# Fitting a nanobody to a hemerythrin-like protein

The surface this nanobody covers is mostly helical, a patch of hydrophobic side chains mixed with charged ones. It belongs to a hemerythrin-like domain-containing protein from Actinomycetota.

The target: MSLVQWSDDLKTGVCGVDCQHKALIRMLSGLYSIAEKSQDREVVSEAASLLADFVVEHFQCEEKTMRDIVYPAYESHKKQHDEFACKVAEIVQHFDESGDNGSLTTSVQSYMVPWLIEHFTKTDKEMAGFIAGGPSGKAA

The starting nanobody: DVQLVESGGGLVQPGGSLRLSCAASESGVRLKVVAWYRQGPGEQRELVAVIFSEEFLMYADSVKGRFTISRDNAKNMVYLLMSNLRPEDTAVYYCNRNLRQPWGQGTQVTVSS

A model of the two together, with the target as the first chain:
């Protein structure tokens, strides 16, 4: 699949998380399209940086939620976040050094998309399950 | 030395319109990729719209069809034209290029009858 599309299979059931996941998917598709079509190196670099910024902001929001609810698997979940954010920063830096649109589109398609789908459907759903069944879930 | 400054907010009735402005400071950095964000009371900051180029615009679902992002290259300004405003659009609106810049003060938009 050359581009990822949002589907209900990706839903965690936590509205704020799902909204940010949709935005991430759209930004990935946008970056891919711009890197395929644009010859303006600064535009591609700024688009890649915006994606990296949004990834970090999204992860920080999830991490705050996990700390607030004392999520038992916080450290392992955060480790996945830190590894992905570090890799995205490396990909952006490589583009800034090389100007290689093809390498960037490959990284989006072959690394970022599969990683995010796996993270959304497994790790984030585990967190969402804990949120739904947590200590304050008695108001059913 | 680039500083982005938001302006154009205000109080408006539901169904009304506002145009927000995003300007660079006096130094000569051209605005290319700019994002608008908003943060309502007690809410997380939300991405609203992005201008990557005149041919590539992105909008959050909640504002698609009502908001228009644009860039005036001659004035080095980015705008967010907000139409058919709703109470849930009430927020402080920010523009930014990247995380390396601190957030500005933003501009308050209040939609109330």
């Amino acid at each position: 699949m050359s581009l990822v599309q949002w589907s209900d299979d990706l839903k965690t059931g936590v509205c704020g998380v799902d909204c940010q996941h949709k935005a991430l998917i759209r930004m990935l598709s946008g970056l891919y399209s711009i890197a395929e079509k644009s010859q303006d190196r600064e535009v591609v670099s700024e688009a890649a940086s915006l994606l990296a910024d949004f990834v970090v902001e999204h992860f920080q929001c999830e991490e705050k939620t996990m700390r607030d609810i004392v999520y038992p698997a916080y450290e392992s979940h955060k480790k996945q976040h830190d590894e992905f954010a570090c890799k995205v920063a490396e990909i952006v830096q490589h583009f800034d050094e090389s100007g290689d649109n093809g390498s960037l589109t490959t990284s989006v398609q072959s690394y970022m998309v599969p990683w995010l789908i796996e993270h959304f459907t497994k790790t984030d759903k585990e967190m969402a399950g804990f949120i739904a069944g947590g200590p304050s879930g008695k108001a059913a | 030395d680039v500083q982005l400054v938001e302006s154009g907010g205000g109080l408006v009735q539901p169904g009304g319109s506002l145009r927000l402005s995003c300007a660079a400071s006096e130094s000569g950095v051209r605005l290319k990729v700019v994002a608008w964000y908003r943060q309502g009371p007690g809410e997380q900051r939300e991405l609203v719209a992005v201008i990557f180029s005149e041919e590539f615009l992105m909008y959050a679902d909640s504002v698609k069809g009502r908001f228009t992002i644009s860039r005036d290259n001659a004035k080095n300004m980015v705008y967010l034209l907000m139409s058919n405003l709703r109470p849930e659009d009430t927020a402080v609106y920010y523009c930014n290029r990247n995380l390396r810049q601190p957030w500005g003060q933003g501009t308050q938009v209040t939609v109330s009858s």

Numbering runs sequentially along each chain, without an antibody scheme. However plausible they look, the structures and binding effects here are computed, not measured. Each step changes the running best and is compared with it.

## Step 1: V50F and N98R

The binder's V50, in CDR2, rests against target L50, while N98, in CDR3, grazes target D53. Together, the changes greatly increase predicted affinity, and both carry forward.

F50 lies against target R26 and M27, while R98 still only grazes D53. Binder F56 and L57 also engage R26, which loses its salt bridge to binder D61. The larger ring may seat CDR2 better, though neither change is tested alone.

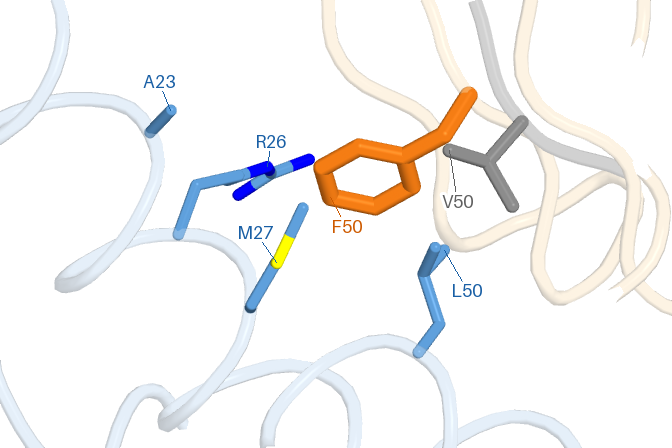
V50F, with the old side chain gray, the new one orange, and target A23, R26, M27 and L50 blue. The close-ups each come from a single predicted structure, whose polar contacts are dashed; the text goes by what most predictions agree on, which may be fewer bonds.

## Step 2: M58F

M58, in CDR2, touches target A23 and R26. The variant outperforms the running best in predicted binding and replaces it.

F58 keeps both partners and adds target K22. Its flat ring probably suits the hydrocarbon stems of lysine and arginine.

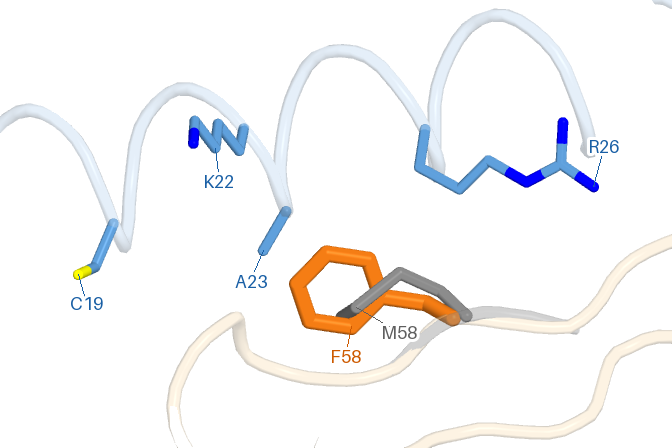
M58F beside target C19, K22, A23 and R26.

## Step 3: L57F and R100K

L57, in CDR2, makes a backbone hydrogen bond to target R26, and R100, in CDR3, forms a salt bridge with target D53. Following these changes, predicted binding is essentially unaltered, so neither is kept.

F57 preserves the bond, which needs no particular side chain. K100 loses the salt bridge, suggesting that this pairing is dispensable.

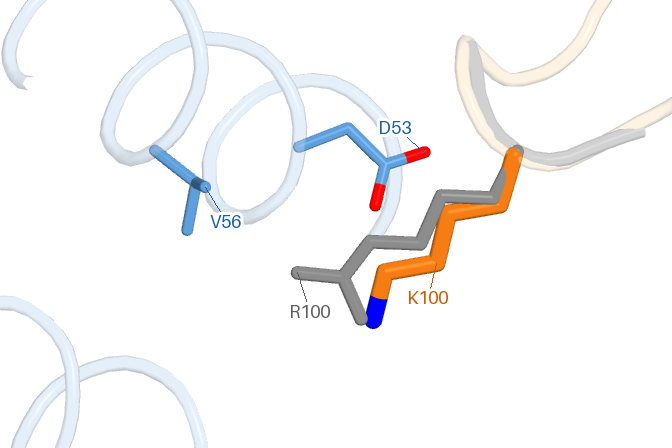
R100K beside target D53 and V56.

## Step 4: F50Y and F58G

Binder F50 contacts target R26 and M27, and F58 covers target K22, A23 and R26. With these changes, the binder is expected to bind less avidly, and the running best stands.

Y50 shifts to target M27 and L50, G58 makes no lasting contact, and binder L57 loses its hydrogen bond. Either removing a ring or adding a hydroxyl among hydrophobic neighbors could be responsible.

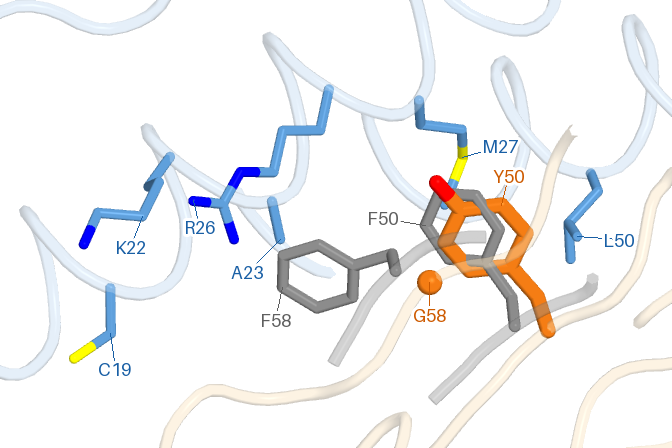
F50Y and F58G with target K22, A23, R26, M27 and L50.

## Step 5: V33N and F50I

V33, in CDR1, touches target E46 and A47, with a backbone hydrogen bond to E46. F50 leans on target R26 and M27. By the model's reckoning, the variant is a much weaker binder, and it is dropped.

The binder cannot be placed reliably, so contacts offer no explanation.

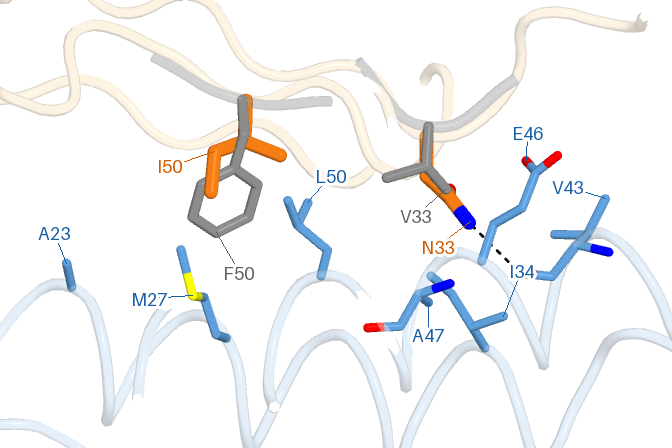
V33N and F50I with target M27, E46, A47 and L50.

## Step 6: F58L and L99A

F58 spans target K22, A23 and R26. L99, in CDR3, meets target D53, F54 and E57, with a backbone hydrogen bond to D53. The pair seems to hurt predicted binding badly and is discarded.

L58 reaches only R26, A99 merely brushes target L50, and binder R98 loses the salt bridge it makes with D53 in the running best. Both smaller side chains cover less surface, so either may contribute.

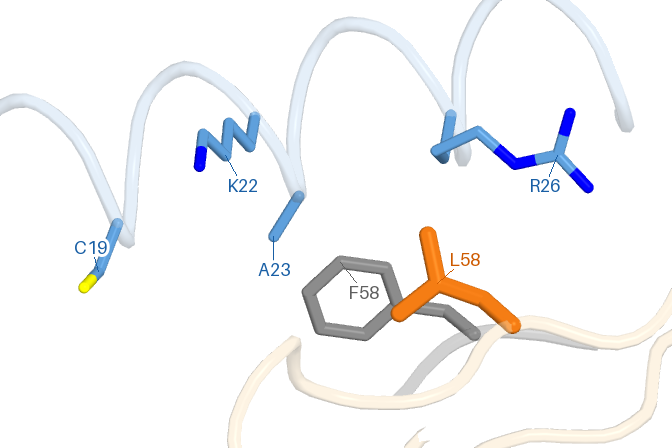
F58L beside target C19, K22, A23 and R26.

## Step 7: F52V and F58P

F52, in CDR2, sits against target M27, G30 and A47, and F58 against target K22, A23 and R26. The changes sharply decrease predicted affinity, and neither survives.

No dependable bound structure emerges. Losing two rings may be costly, and proline could also distort the backbone.

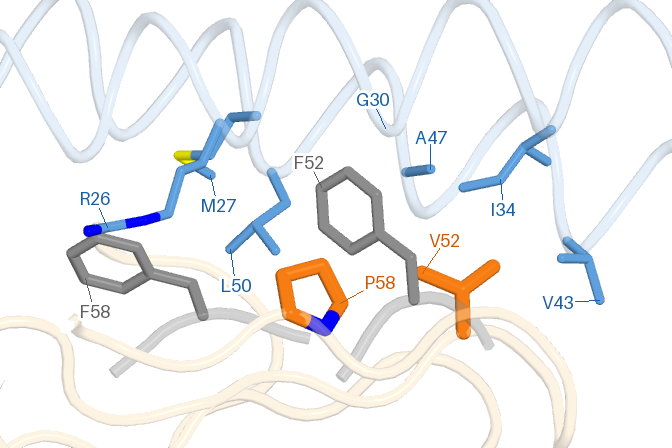
F52V and F58P with target R26, M27, G30 and A47.

## Step 8: L57F and R98P

L57 bonds through its backbone to target R26, while R98 touches target S49 and pairs with D53. The variant's predicted binding parallels the running best, which stays.

F57 again keeps the bond. P98 settles against target E46, S49 and L50, while binder L99 loses its packing against D53 and F54. The new contacts may offset those lost.

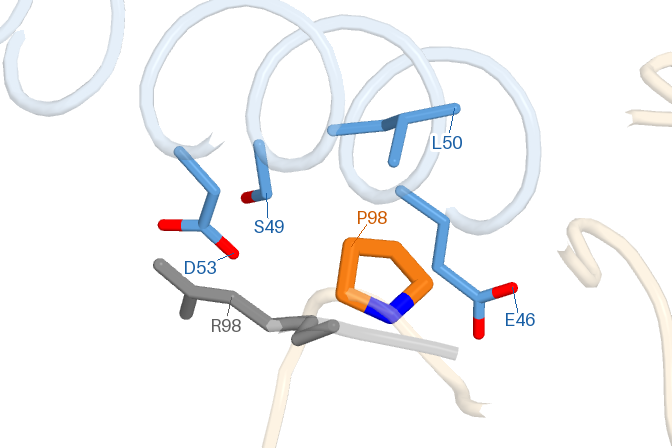
R98P beside target E46, S49, L50 and D53.

## Step 9: F52W and F56Y

F52 contacts target M27, G30 and A47, and its CDR2 neighbor F56 lies along target R26, S29, G30 and S33. Following these changes, modelled binding is greatly reduced, and both are set aside.

W52 adds target L31, I34 and L50, and Y56 hydrogen-bonds to S33, though binder F58 loses target K22. These mostly richer contacts do not explain the drop. Tryptophan may simply be too bulky here.

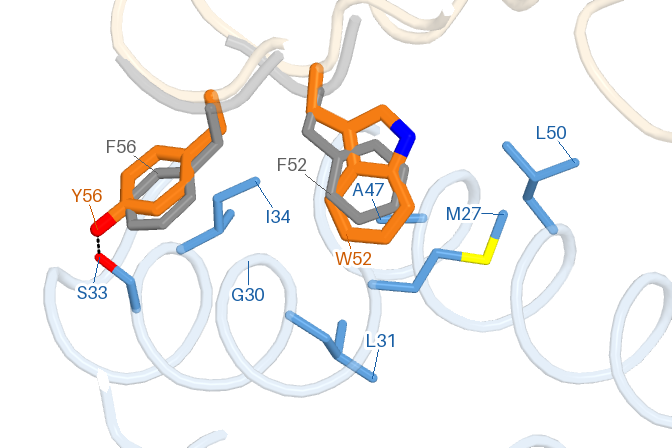
F52W and F56Y with target M27, G30, L31, S33, I34, A47 and L50.

## Step 10: L99H

L99 lies against target D53, F54 and E57, its backbone bonded to D53. With L99H, the model suggests, the binder may well bind less avidly, so leucine stays.

H99 only skims target S49 and D53. The backbone bond disappears, as does binder R98's salt bridge. The more polar ring probably fits poorly where leucine sat, displacing CDR3.

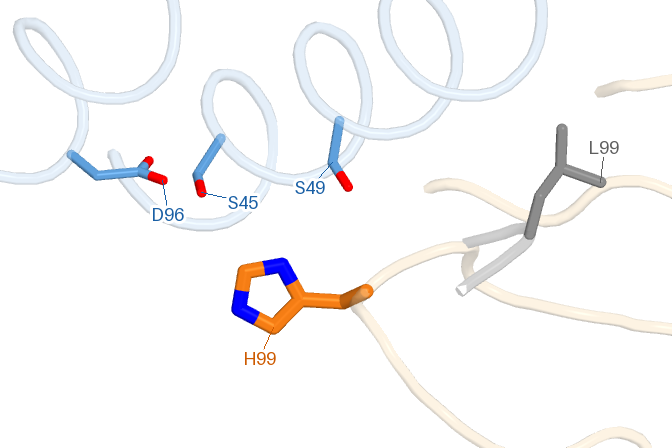
L99H, with the old binder laid onto the new pose, beside target S45, S49 and D96.

## Step 11: F50Y and R97S

F50 rests on target R26 and M27, while R97, in CDR3, lightly touches target E46 and L50. By the model's reckoning, this is a far weaker binder, and the running best holds.

Y50 again moves toward target L50, now hydrogen-bonding to M27's backbone, and S97 hardly reaches E46. Binder F56 loses R26, and R98 loses its salt bridge. Tyrosine may shift the fit unfavorably, and removing a positive charge near E46 could add to the cost.

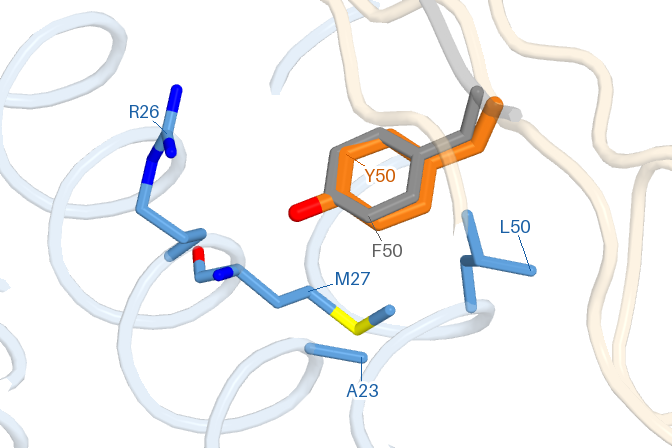
F50Y beside target A23, R26, M27 and L50.

## Step 12: F50I and F56H

F50 touches target R26 and M27, and F56 touches target R26, S29, G30 and S33. The changes seem to hurt predicted binding severely and are dropped.

There is no trustworthy pose to inspect. Both variants containing F50I end this way, which casts suspicion on isoleucine without isolating it.

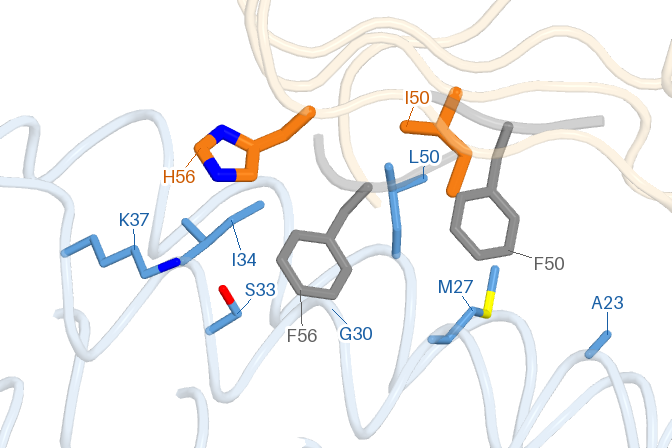
F50I and F56H with target M27, G30, S33 and L50.

## Step 13: R98P

R98, which contacts target S49 and forms a salt bridge with D53, now changes alone. R98P does not appreciably alter predicted affinity, so arginine remains.

P98 again meets target E46, S49 and L50, and binder V33 and F50 also reach that leucine. Binder L99 loses its backbone bond and much of its packing. CDR3 apparently has two comparable ways to sit.

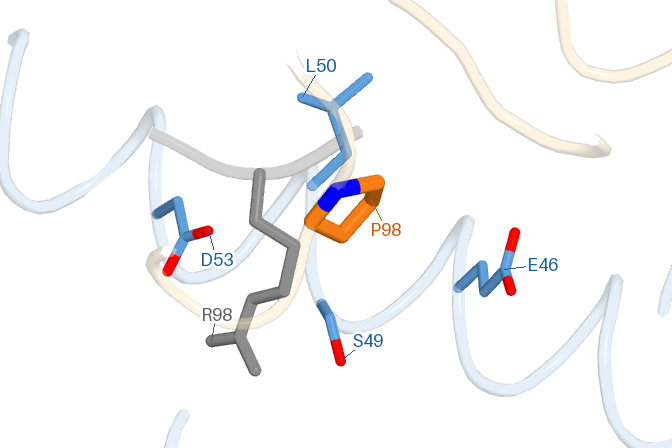
R98P with target E46, S49, L50 and D53.

## Step 14: F56H and F58Y

F56 runs along target R26, S29, G30 and S33, and F58 covers target K22, A23 and R26. Predicted binding roughly matches the running best, which is retained.

H56 keeps G30 and hydrogen-bonds to S33, while Y58 keeps A23 and R26. Both positions appear to tolerate a more polar ring, pointing further toward F50I as the trouble in step 12.

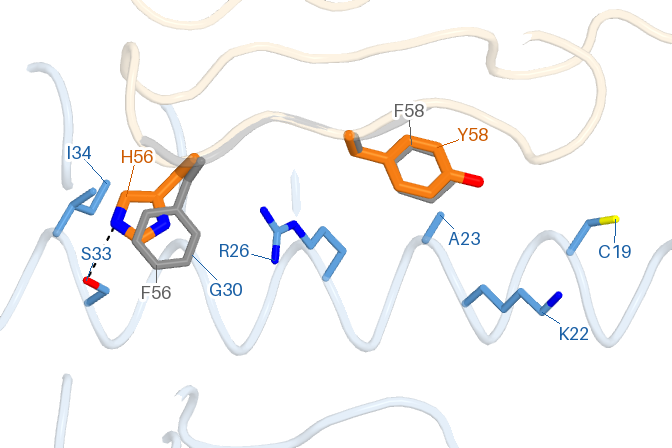
F56H and F58Y with target K22, A23, R26, G30 and S33.

## Step 15: F56M and Q101G

F56 contacts target R26, S29, G30 and S33, whereas Q101, in CDR3, has no consistent target partner. Following these changes, predicted binding is enhanced, and both are kept.

M56 touches just G30 and S33, and G101 still has no partner, so contacts do not explain the gain. Methionine might adapt better to the helix, or glycine might relax CDR3.

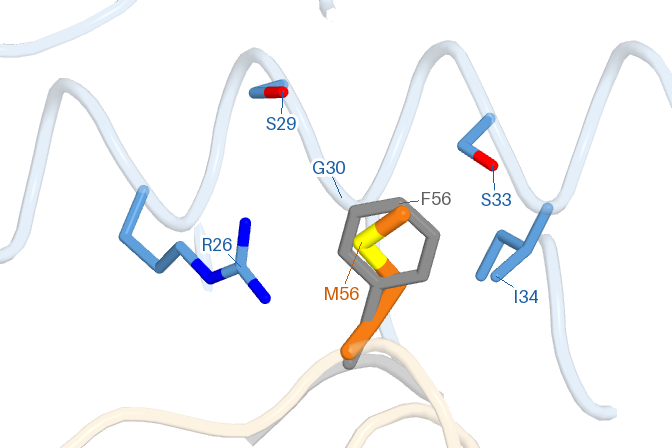
F56M beside target R26, S29, G30, S33 and I34.

## The resulting design

The best design comes from step 15 and carries V50F, F56M, M58F, N98R and Q101G. It is predicted to bind far better than the start, with a confidently modelled interface.

Its sequence: DVQLVESGGGLVQPGGSLRLSCAASESGVRLKVVAWYRQGPGEQRELVAFIFSEEMLFYADSVKGRFTISRDNAKNMVYLLMSNLRPEDTAVYYCNRRLRGPWGQGTQVTVSS

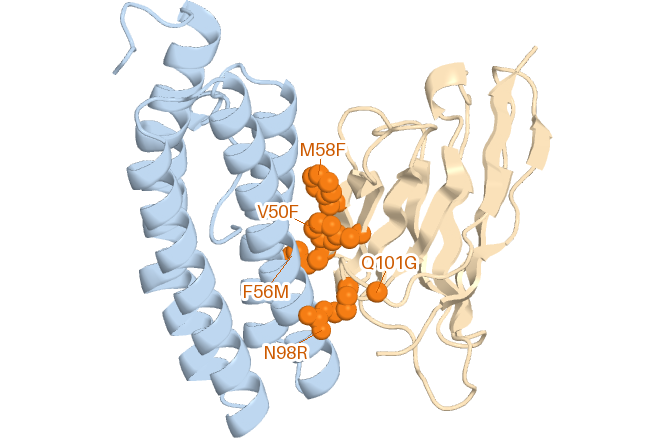
The final complex, with the target pale blue, the binder pale orange, and side chains that differ from the start as orange spheres.

## What this target wants

The predictions favor an aromatic CDR2: phenylalanine at binder positions 50, 52 and 58, covering the target helix from K22 to I34. Only F58's benefit is isolated, and tyrosine appears tolerable there. Position 56 is more permissive, and 57 contributes through its backbone.

Around these rings, the favored design sets positive charges against target acids: binder K32 with D40 and E42, R97 with E46, and R98 with D53, although proline serves about as well at 98. Binder E55 and D61 pair with target K37 and K22. Hydrophobic V33 and L99 on the binder add packing and backbone hydrogen bonds.

The predictions disfavor histidine at 99. With less certainty, because the changes come in pairs, they also argue against isoleucine or tyrosine at 50, valine or tryptophan at 52, losing the ring at 58, and V33N, R97S or L99A. Extra contacts alone do not ensure better predicted binding.